# Fitting a nanobody to a charged helical surface

How does a protein grip a surface where acids, bases and hydrophobic side chains sit close together? Burying a greasy patch can pay well, but any charge buried along with it needs a partner to replace the water it loses. That was the problem posed by a helical face of a DUF3240 domain-containing protein from the Rhizobium/Agrobacterium group.

The target sequence: MTHLIEILLPVTETFGQAVLGDIRSELTHRFGGVTLHVNAPAEGLWKDGREVETDSIVVVEVMTDEIDRGWWANYRKALEQRFSQEEIVIRASQVERL

The starting nanobody: EVQLVESGGGLVQAGGFLRLSCELRGSTFSGYYMAWFRQAPGKEREFVAGMFFTTEYAEFVKGRFTISRDNAKSTVYLQMSSLKPEDTAIYFCARAFFPDPDNPEDGFLYWGRGTQVTVSS

Predicted complex (target, then binder):
């Protein structure tokens, strides 16, 4: 059974990019691959002429057949320290790999 | 650029003490696993001690060496006591990928240049 692990990271153009590189490398090493989803900054002019900027939101995805819950708990705590956050969200769902 | 700078090595008599230091430059220090390795001439590099939430030690140094860290200085230390001639080696600091508890030596990404420790009999 395959699981999709998603990690929500508070990475912006000016914050967290080096740490994101480290996360990519270490997850690739452990799991063989990782996908990063970076929301593009919203380019928009509202009808009143205001520009709206959205923060870059990075979702890191890993697919794995088994979840080592101890490892993931410790990894979450490590990420919380790297980003100085009280909580980093890590979630898992079941997926079918076609 | 990530750099690890070791210091504190030297020549010491058997039974003596040394404190090694390793400063991490150019990177976040908190939230990363730090370790010490050593390599004697003609031998494979071997794990000595590692630290993240808890500490881990190779069996051959248990009770004689202590790893610690100072987050404010971005520095990890190795306090070595009861030194033996067999401890003679170049000691390397490393910053790791987050470790697998079953394979604590796996995934070290950045290495220092090393500091020489020589223990005379």
């Amino acid at each position: 059974m395959t699981h999709l692990i998603e990690i929500l990271l508070p990475v912006t153009e000016t914050f967290g990019q080096a740490v994101l590189g480290d996360i990519r490398s270490e997850l690739t090493h452990r799991f063989g691959g990782v996908t990063l989803h970076v929301n593009a900054p919203a380019e928009g002019l509202w009808k009143d002429g205001r520009e709206v900027e959205t923060d870059s939101i990075v979702v890191v995805e890993v697919m794995t057949d088994e979840i080592d819950r101890g490892w993931w708990a410790n990894y979450r705590k490590a990420l919380e320290q790297r980003f100085s956050q009280e909580e980093i969200v890590i979630r898992a769902s079941q997926v079918e790999r076609l | 650029e990530v750099q690890l700078v070791e210091s504190g090595g030297g020549l010491v008599q058997a039974g003596g003490f040394l404190r090694l230091s390793c400063e991490l430059r150019g990177s976040t220090f908190s939230g990363y696993y730090m370790a010490w390795f050593r390599q004697a001439p003609g031998k494979e590099r071997e794990f000595v001690a590692g630290m993240f939430f808890t500490t881990e030690y190779a069996e051959f140094v248990k009770g004689r060496f202590t790893i610690s860290r100072d987050n404010a200085k971005s520095t990890v230390y190795l306090q070595m006591s009861s030194l033996k001639p067999e401890d003679t080696a170049i000691y390397f600091c490393a910053r790791a990928f987050f470790p697998d508890p079953d394979n604590p030596e796996d995934g070290f990404l950045y290495w220092g240049r090393g500091t020489q420790v020589t223990v005379s009999s």

Every structure and every effect on binding described here was predicted by computation, not measured. Residues are numbered sequentially along each chain, without an antibody numbering scheme. All substitutions were in the nanobody, and each step was compared with the parent sequence, the best design up to that point.

## Step 1

We begin with Y32→I/R95→K/P99→I. In CDR1, Y32 hydrogen-bonded to the target's D22 and lay against both D22 and R82. In CDR3, R95 formed a salt bridge with that same aspartate, and the P99 backbone hydrogen-bonded to target W71.

The variant was a far poorer predicted binder, with no reliable docking. Isoleucine has no hydroxyl and lysine offers different bonding geometry from arginine, so the hold on D22 may have suffered twice.

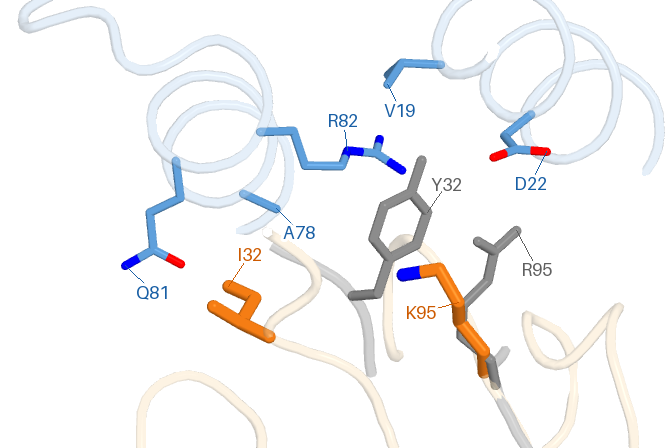
Y32→I and R95→K near target D22 and R82, with old side chains gray, new ones orange and target residues blue. These views use one predicted model apiece and draw its polar contacts as dashes; the text goes by what most predictions agree on, which may be fewer bonds.

## Step 2

Next came F97→L/G107→D/L109→D, all in CDR3. F97 rested on the target's S25, E26 and H29, while G107 grazed H29 and L109 grazed D22.

These substitutions were predicted to destabilize the complex, and the parent stayed. L97 kept E26 and H29 but lost S25, D107 only brushed H29, and D109 made no lasting contact. The nanobody's F98 also shifted from target N74 and Y75 toward H29 and R30, losing its backbone hydrogen bond to E26. That rearrangement may explain the cost.

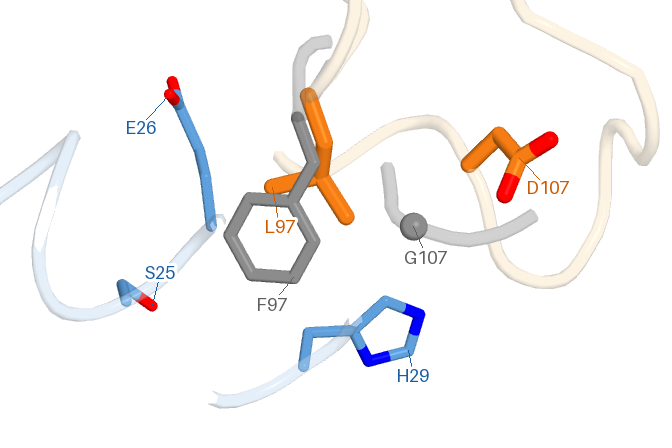
F97→L and G107→D beside target S25, E26 and H29.

## Step 3

In T28→V/G31→R/P101→V, the residue with the most contact was G31, whose backbone hydrogen-bonded to target Q81 and R82. T28 lightly touched V19 and R82, and P101 skimmed W71.

The result was a much poorer predicted binder whose position on the target was uncertain. Glycine lets a backbone approach closely, and a long side chain there may have prevented that approach.

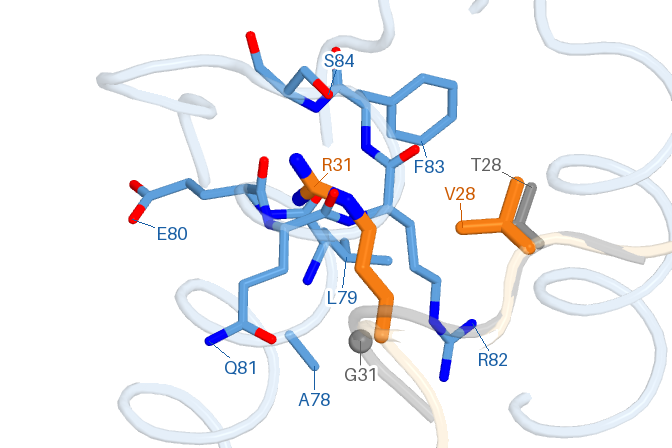
G31→R and T28→V near target Q81 and R82, with the variant laid onto the parent's pose.

## Step 4

Y33→F/F52→R/F98→M altered an aromatic residue in each loop. Y33 had no regular partner, and F52 in CDR2 sat on target A78. F98 lay against W71, N74, Y75 and A78, and its backbone bonded to E26.

Strong destabilization was predicted, and no convincing complex emerged. Arginine at 52 plausibly mismatched a small hydrophobic spot flanked by the target's positive K77 and R82.

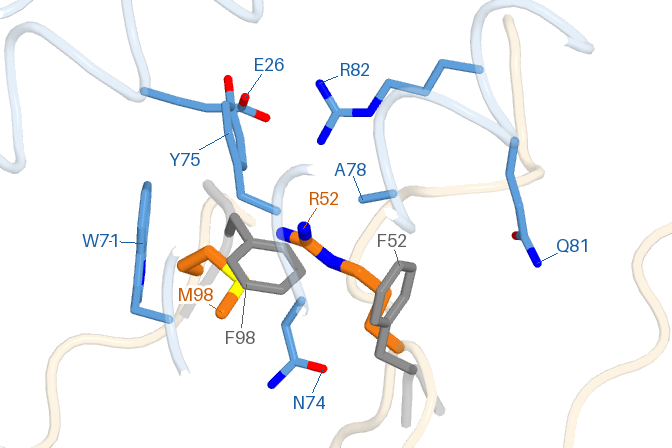
F98→M and F52→R near target W71, Y75 and A78.

## Step 5

F53→K/F97→L/F98→G removed three phenylalanines. F53 leaned on target N74 and K77, F97 covered S25, E26 and H29, and F98 reached the patch around W71 and Y75.

This too was a far poorer predicted binder, without a trustworthy pose. Lysine at 53 may have been repelled by K77, although the simultaneous changes left the cause open.

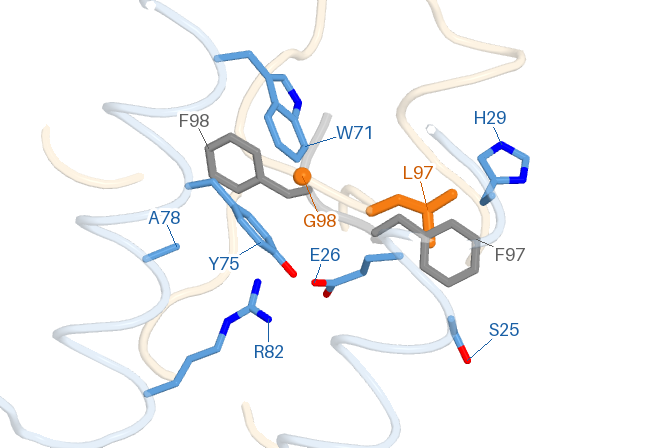
F98→G and F97→L near target E26, H29, W71 and Y75.

## Step 6

F53→S/F98→G/G107→D again replaced the ring lying on target N74 and K77 and the ring beside W71 and Y75, along with the glycine that grazed H29.

The combination was predicted to stabilize the complex and became the parent sequence. S53 and G98 made only light contact, but their neighbors took up the surface. F52 extended onto target K77 and Q81, and P99 traded its backbone hydrogen bond for packing against W71. D107 took over the hydrogen bond to H29 from the nanobody's D106. Smaller side chains may have let the loops settle differently, though no single substitution could be credited.

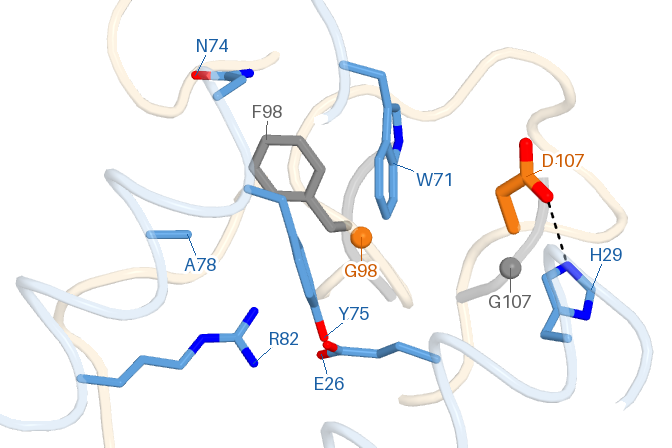
F98→G and G107→D near target E26, H29 and W71.

## Step 7

S27→T/S30→V/Y32→A stayed within CDR1. S27 brushed target D22, S30 brushed Q81 and R82, and Y32 bonded to D22 while resting against R82.

Here the predicted binder was much poorer. New contacts did appear: T27 and T28 hydrogen-bonded to target D22, V30 met Q81, and R95 gained a salt bridge to E26. But A32 scarcely reached R82, and F52 slipped off Q81. The added polar bonds apparently could not replace a tyrosine that both filled space and bonded.

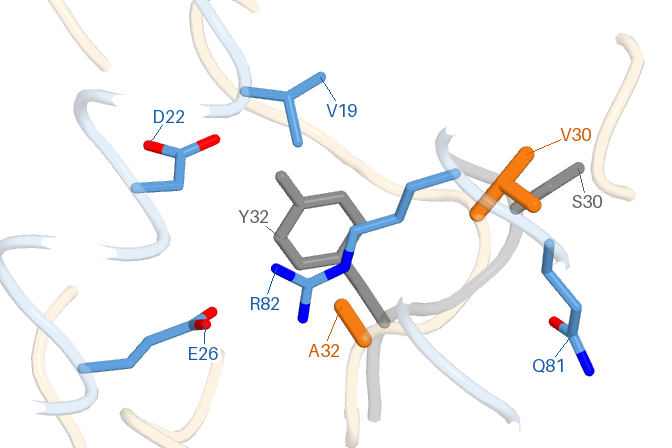
Y32→A and S30→V near target D22, Q81 and R82.

## Step 8

With S27→A/Y32→L/F52→Y, the residues replaced were the serine skimming target D22, the tyrosine between D22 and R82, and the phenylalanine across K77, A78 and Q81.

They were predicted to destabilize the complex severely, leaving its geometry unresolved. Leucine cannot supply the hydrogen bond of Y32, and an extra hydroxyl at 52 may have found no room against the helix.

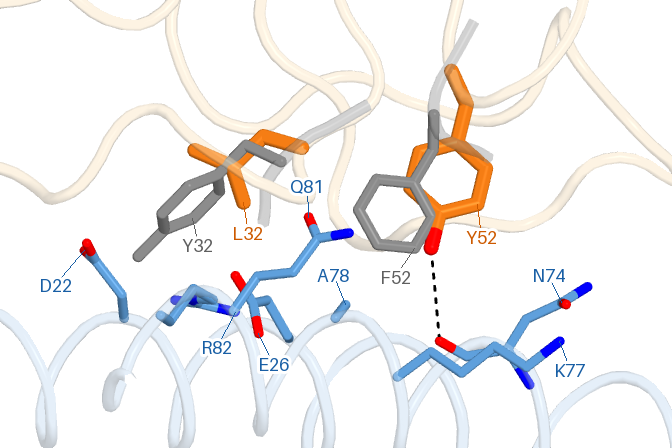
F52→Y and Y32→L near target D22, K77, A78 and R82.

## Step 9

F52→Q/F97→L/D107→Y involved both target helices. F52 lay over K77, A78 and Q81, F97 covered S25, E26 and H29, and D107 hydrogen-bonded to H29.

A far poorer predicted binder resulted, with no dependable placement. Glutamine probably covered A78 less well than a flat hydrophobic ring, and the bond from position 107 may also have gone.

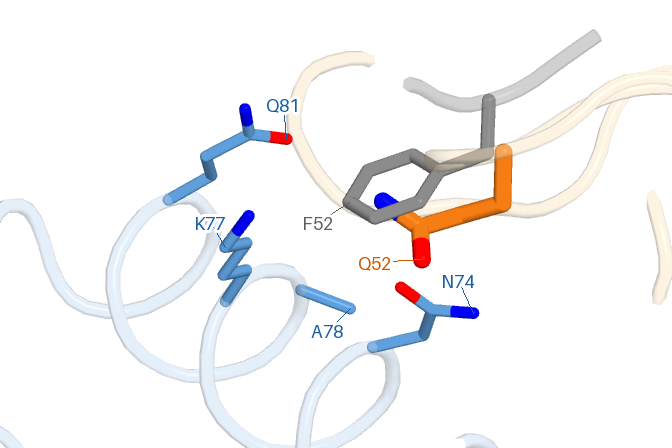
F52→Q beside target N74, K77, A78 and Q81.

## Step 10

Then came F52→D/S53→A/D100→E. Alongside the packing of F52, S53 lightly touched target N74 and K77, and D100 lightly touched W71 and N74.

The predicted destabilization was large, and docking was again uncertain. An aspartate near K77 might look complementary, but burying its charge over A78 would probably cost more than that attraction returned.

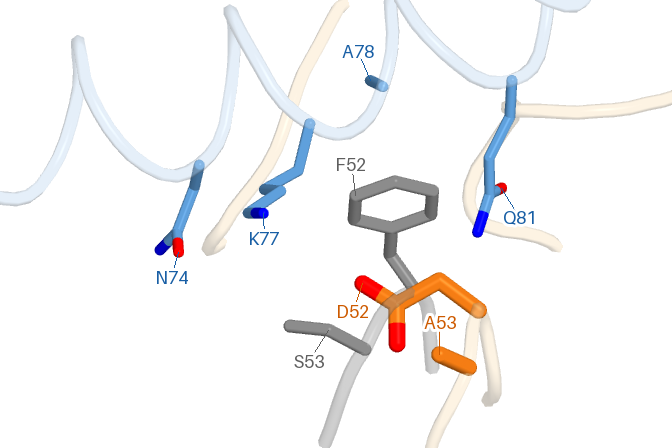
F52→D and S53→A near target N74, K77 and A78.

## Step 11

S30→H/Y32→N/F97→D replaced the serine near target Q81, the tyrosine bonded to D22, and the ring over S25, E26 and H29.

This variant was a much poorer predicted binder and lacked a credible pose. Asparagine can hydrogen-bond but has little of tyrosine's reach, and aspartate at 97 would likely have been repelled by E26.

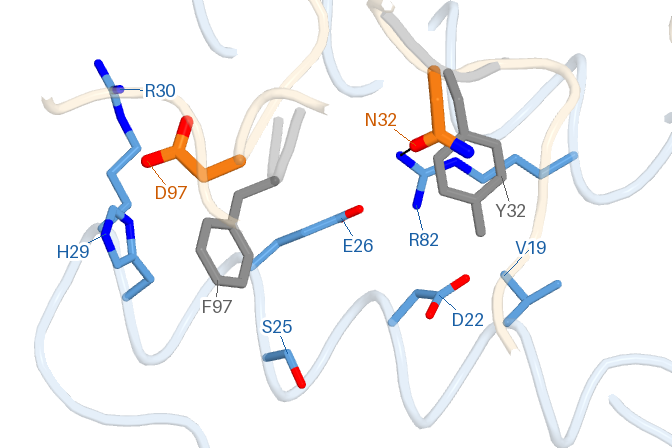
F97→D and Y32→N near target D22, E26, H29 and R82.

## Step 12

In F29→L/F97→L/P104→A, only F97 had steady partners, the target's S25, E26 and H29. Neither F29 in CDR1 nor P104 in CDR3 had any.

The trio was predicted to stabilize the complex greatly, and it became the parent sequence. L97 kept all three contacts, L29 and A104 stayed off the target, and the nanobody's S30 gained a hydrogen bond to target Q81. So small a change in contacts did not explain so large a gain, though loop shape may have contributed. F97→L had also appeared in three poorer variants, so its value could not be read apart from its companions.

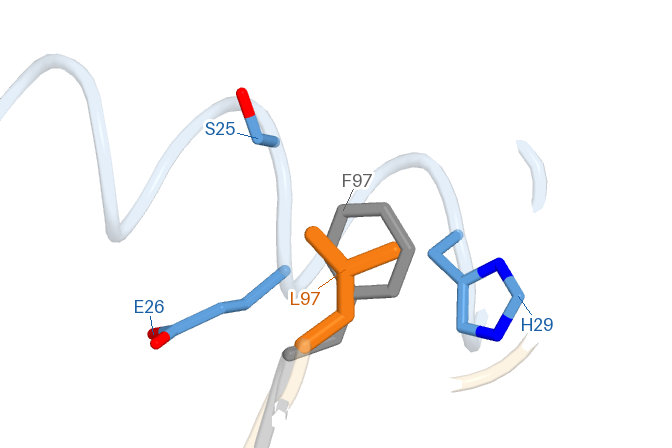
F97→L beside target S25, E26 and H29.

## Step 13

G31→E/F52→H/P99→K touched all three loops. The G31 backbone bonded to target Q81 and R82, F52 now spanned N74, K77, A78 and Q81, and P99 nestled against W71, N74 and Y75.

The substitutions gave a far poorer predicted binder that could not be placed reliably. Glutamate may have crowded position 31, histidine made 52 more polar, and lysine exchanged a compact, rigid ring for a flexible charge.

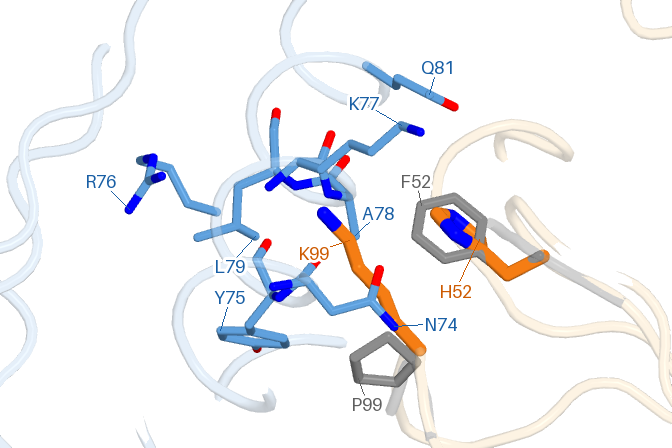
P99→K and F52→H near target N74, Y75, K77 and A78, with the variant laid onto the parent's pose.

## Step 14

Y33→A/A96→G/L109→D changed residues at the margins. A96 grazed target E26, while Y33 and L109 had no persistent contact.

Predicted stability was essentially unchanged, and the parent was kept. G96 still grazed E26, and the other two remained clear of the target. F52 lost its packing on K77 and Q81, which suggested some slack at the edges of that contact.

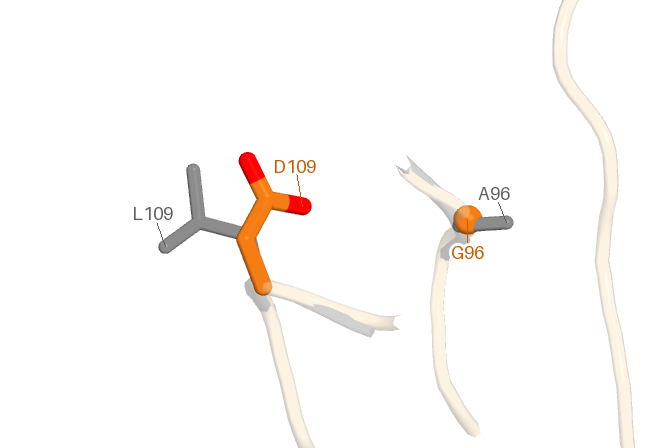
A96→G and L109→D, with no target residue close enough to be drawn.

## Step 15

For E56→Y/D102→S/L109→D, none of the original residues, one in CDR2 and two in CDR3, touched the target consistently.

The variant was neither a better nor a poorer predicted binder, so the parent stood. The new side chains also found no partners, although P99 moved from target W71 toward A78. These positions probably tolerated changes in charge because they lay outside the interface.

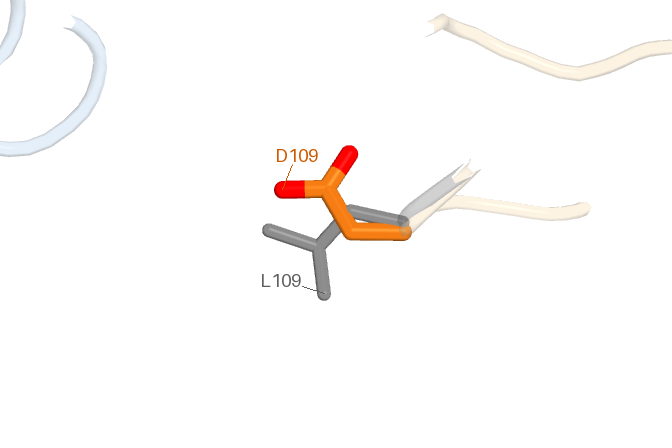
L109→D, with no target residue near enough to appear.

## Step 16

F52→V/G98→D/P99→R replaced the ring spread over target N74, K77, A78 and Q81, the glycine grazing E26, and the proline against W71, N74 and Y75.

The complex was predicted to be greatly destabilized. D98 lay against target H29 and R30, forming a salt bridge to R30 and a hydrogen bond to W71. However, V52 only brushed Q81, R99 only brushed W71 and N74, and the hydrogen bonds from the nanobody's S30 and S53 vanished. The new salt bridge seemingly could not repay the lost packing.

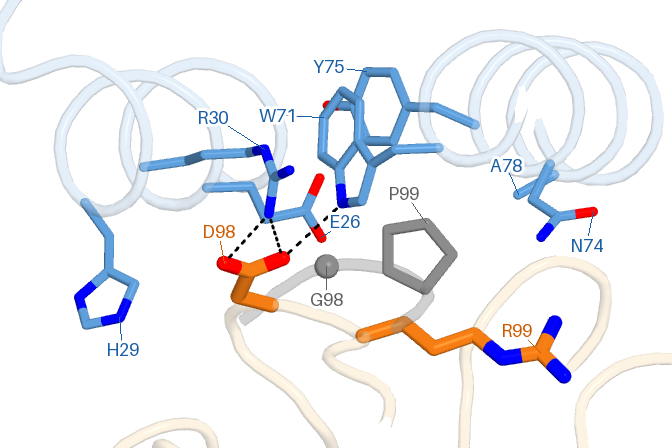
P99→R and G98→D near target H29, R30, W71 and N74.

## What the predictions favored

The best design came from step 12 and carried F29→L/F53→S/F97→L/F98→G/P104→A/G107→D. It was a far better predicted binder than the starting nanobody, with a confidently modelled interface.

Its sequence: EVQLVESGGGLVQAGGFLRLSCELRGSTLSGYYMAWFRQAPGKEREFVAGMFSTTEYAEFVKGRFTISRDNAKSTVYLQMSSLKPEDTAIYFCARALGPDPDNAEDDFLYWGRGTQVTVSS

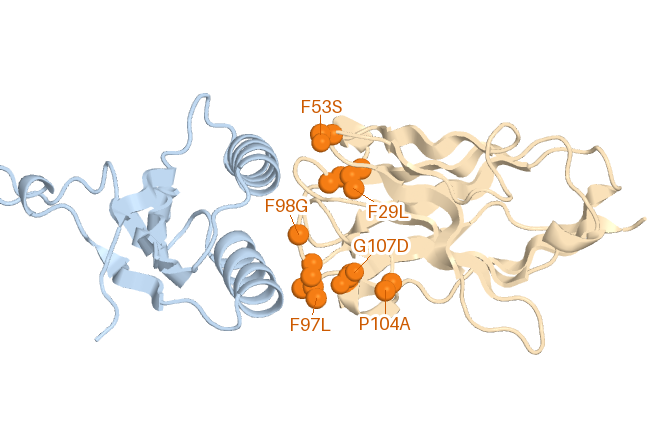
The whole final complex, with the target pale blue, the nanobody pale orange and side chains that differ from the start as orange spheres.

Because substitutions always came in threes, the preferences at individual positions remain inferences. Around target D22, the predictions favored the nanobody's Y32 for both packing and hydrogen bonding, with R95 supplying a salt bridge. Next to target Q81 and R82, they favored glycine at 31 for close backbone bonding, helped by the small, polar S30.

Along the target helix from W71 to Q81, they favored phenylalanine at 52 and proline at 99, since every variant replacing either was a much poorer predicted binder. Small residues at 53 and 98 suited this arrangement, with S53 and D100 hydrogen-bonding to target N74. Over S25, E26 and H29, they favored a hydrophobic residue at 97, leucine in the best design, with D107 bonding to H29.

Positions 33, 56, 96, 102 and 109 appeared to leave room for variation. The predictions argued against adding a bulky side chain at 31, putting charges at 52, 97 or 99, or giving up the packing of Y32, F52 and P99 in exchange for extra polar bonds.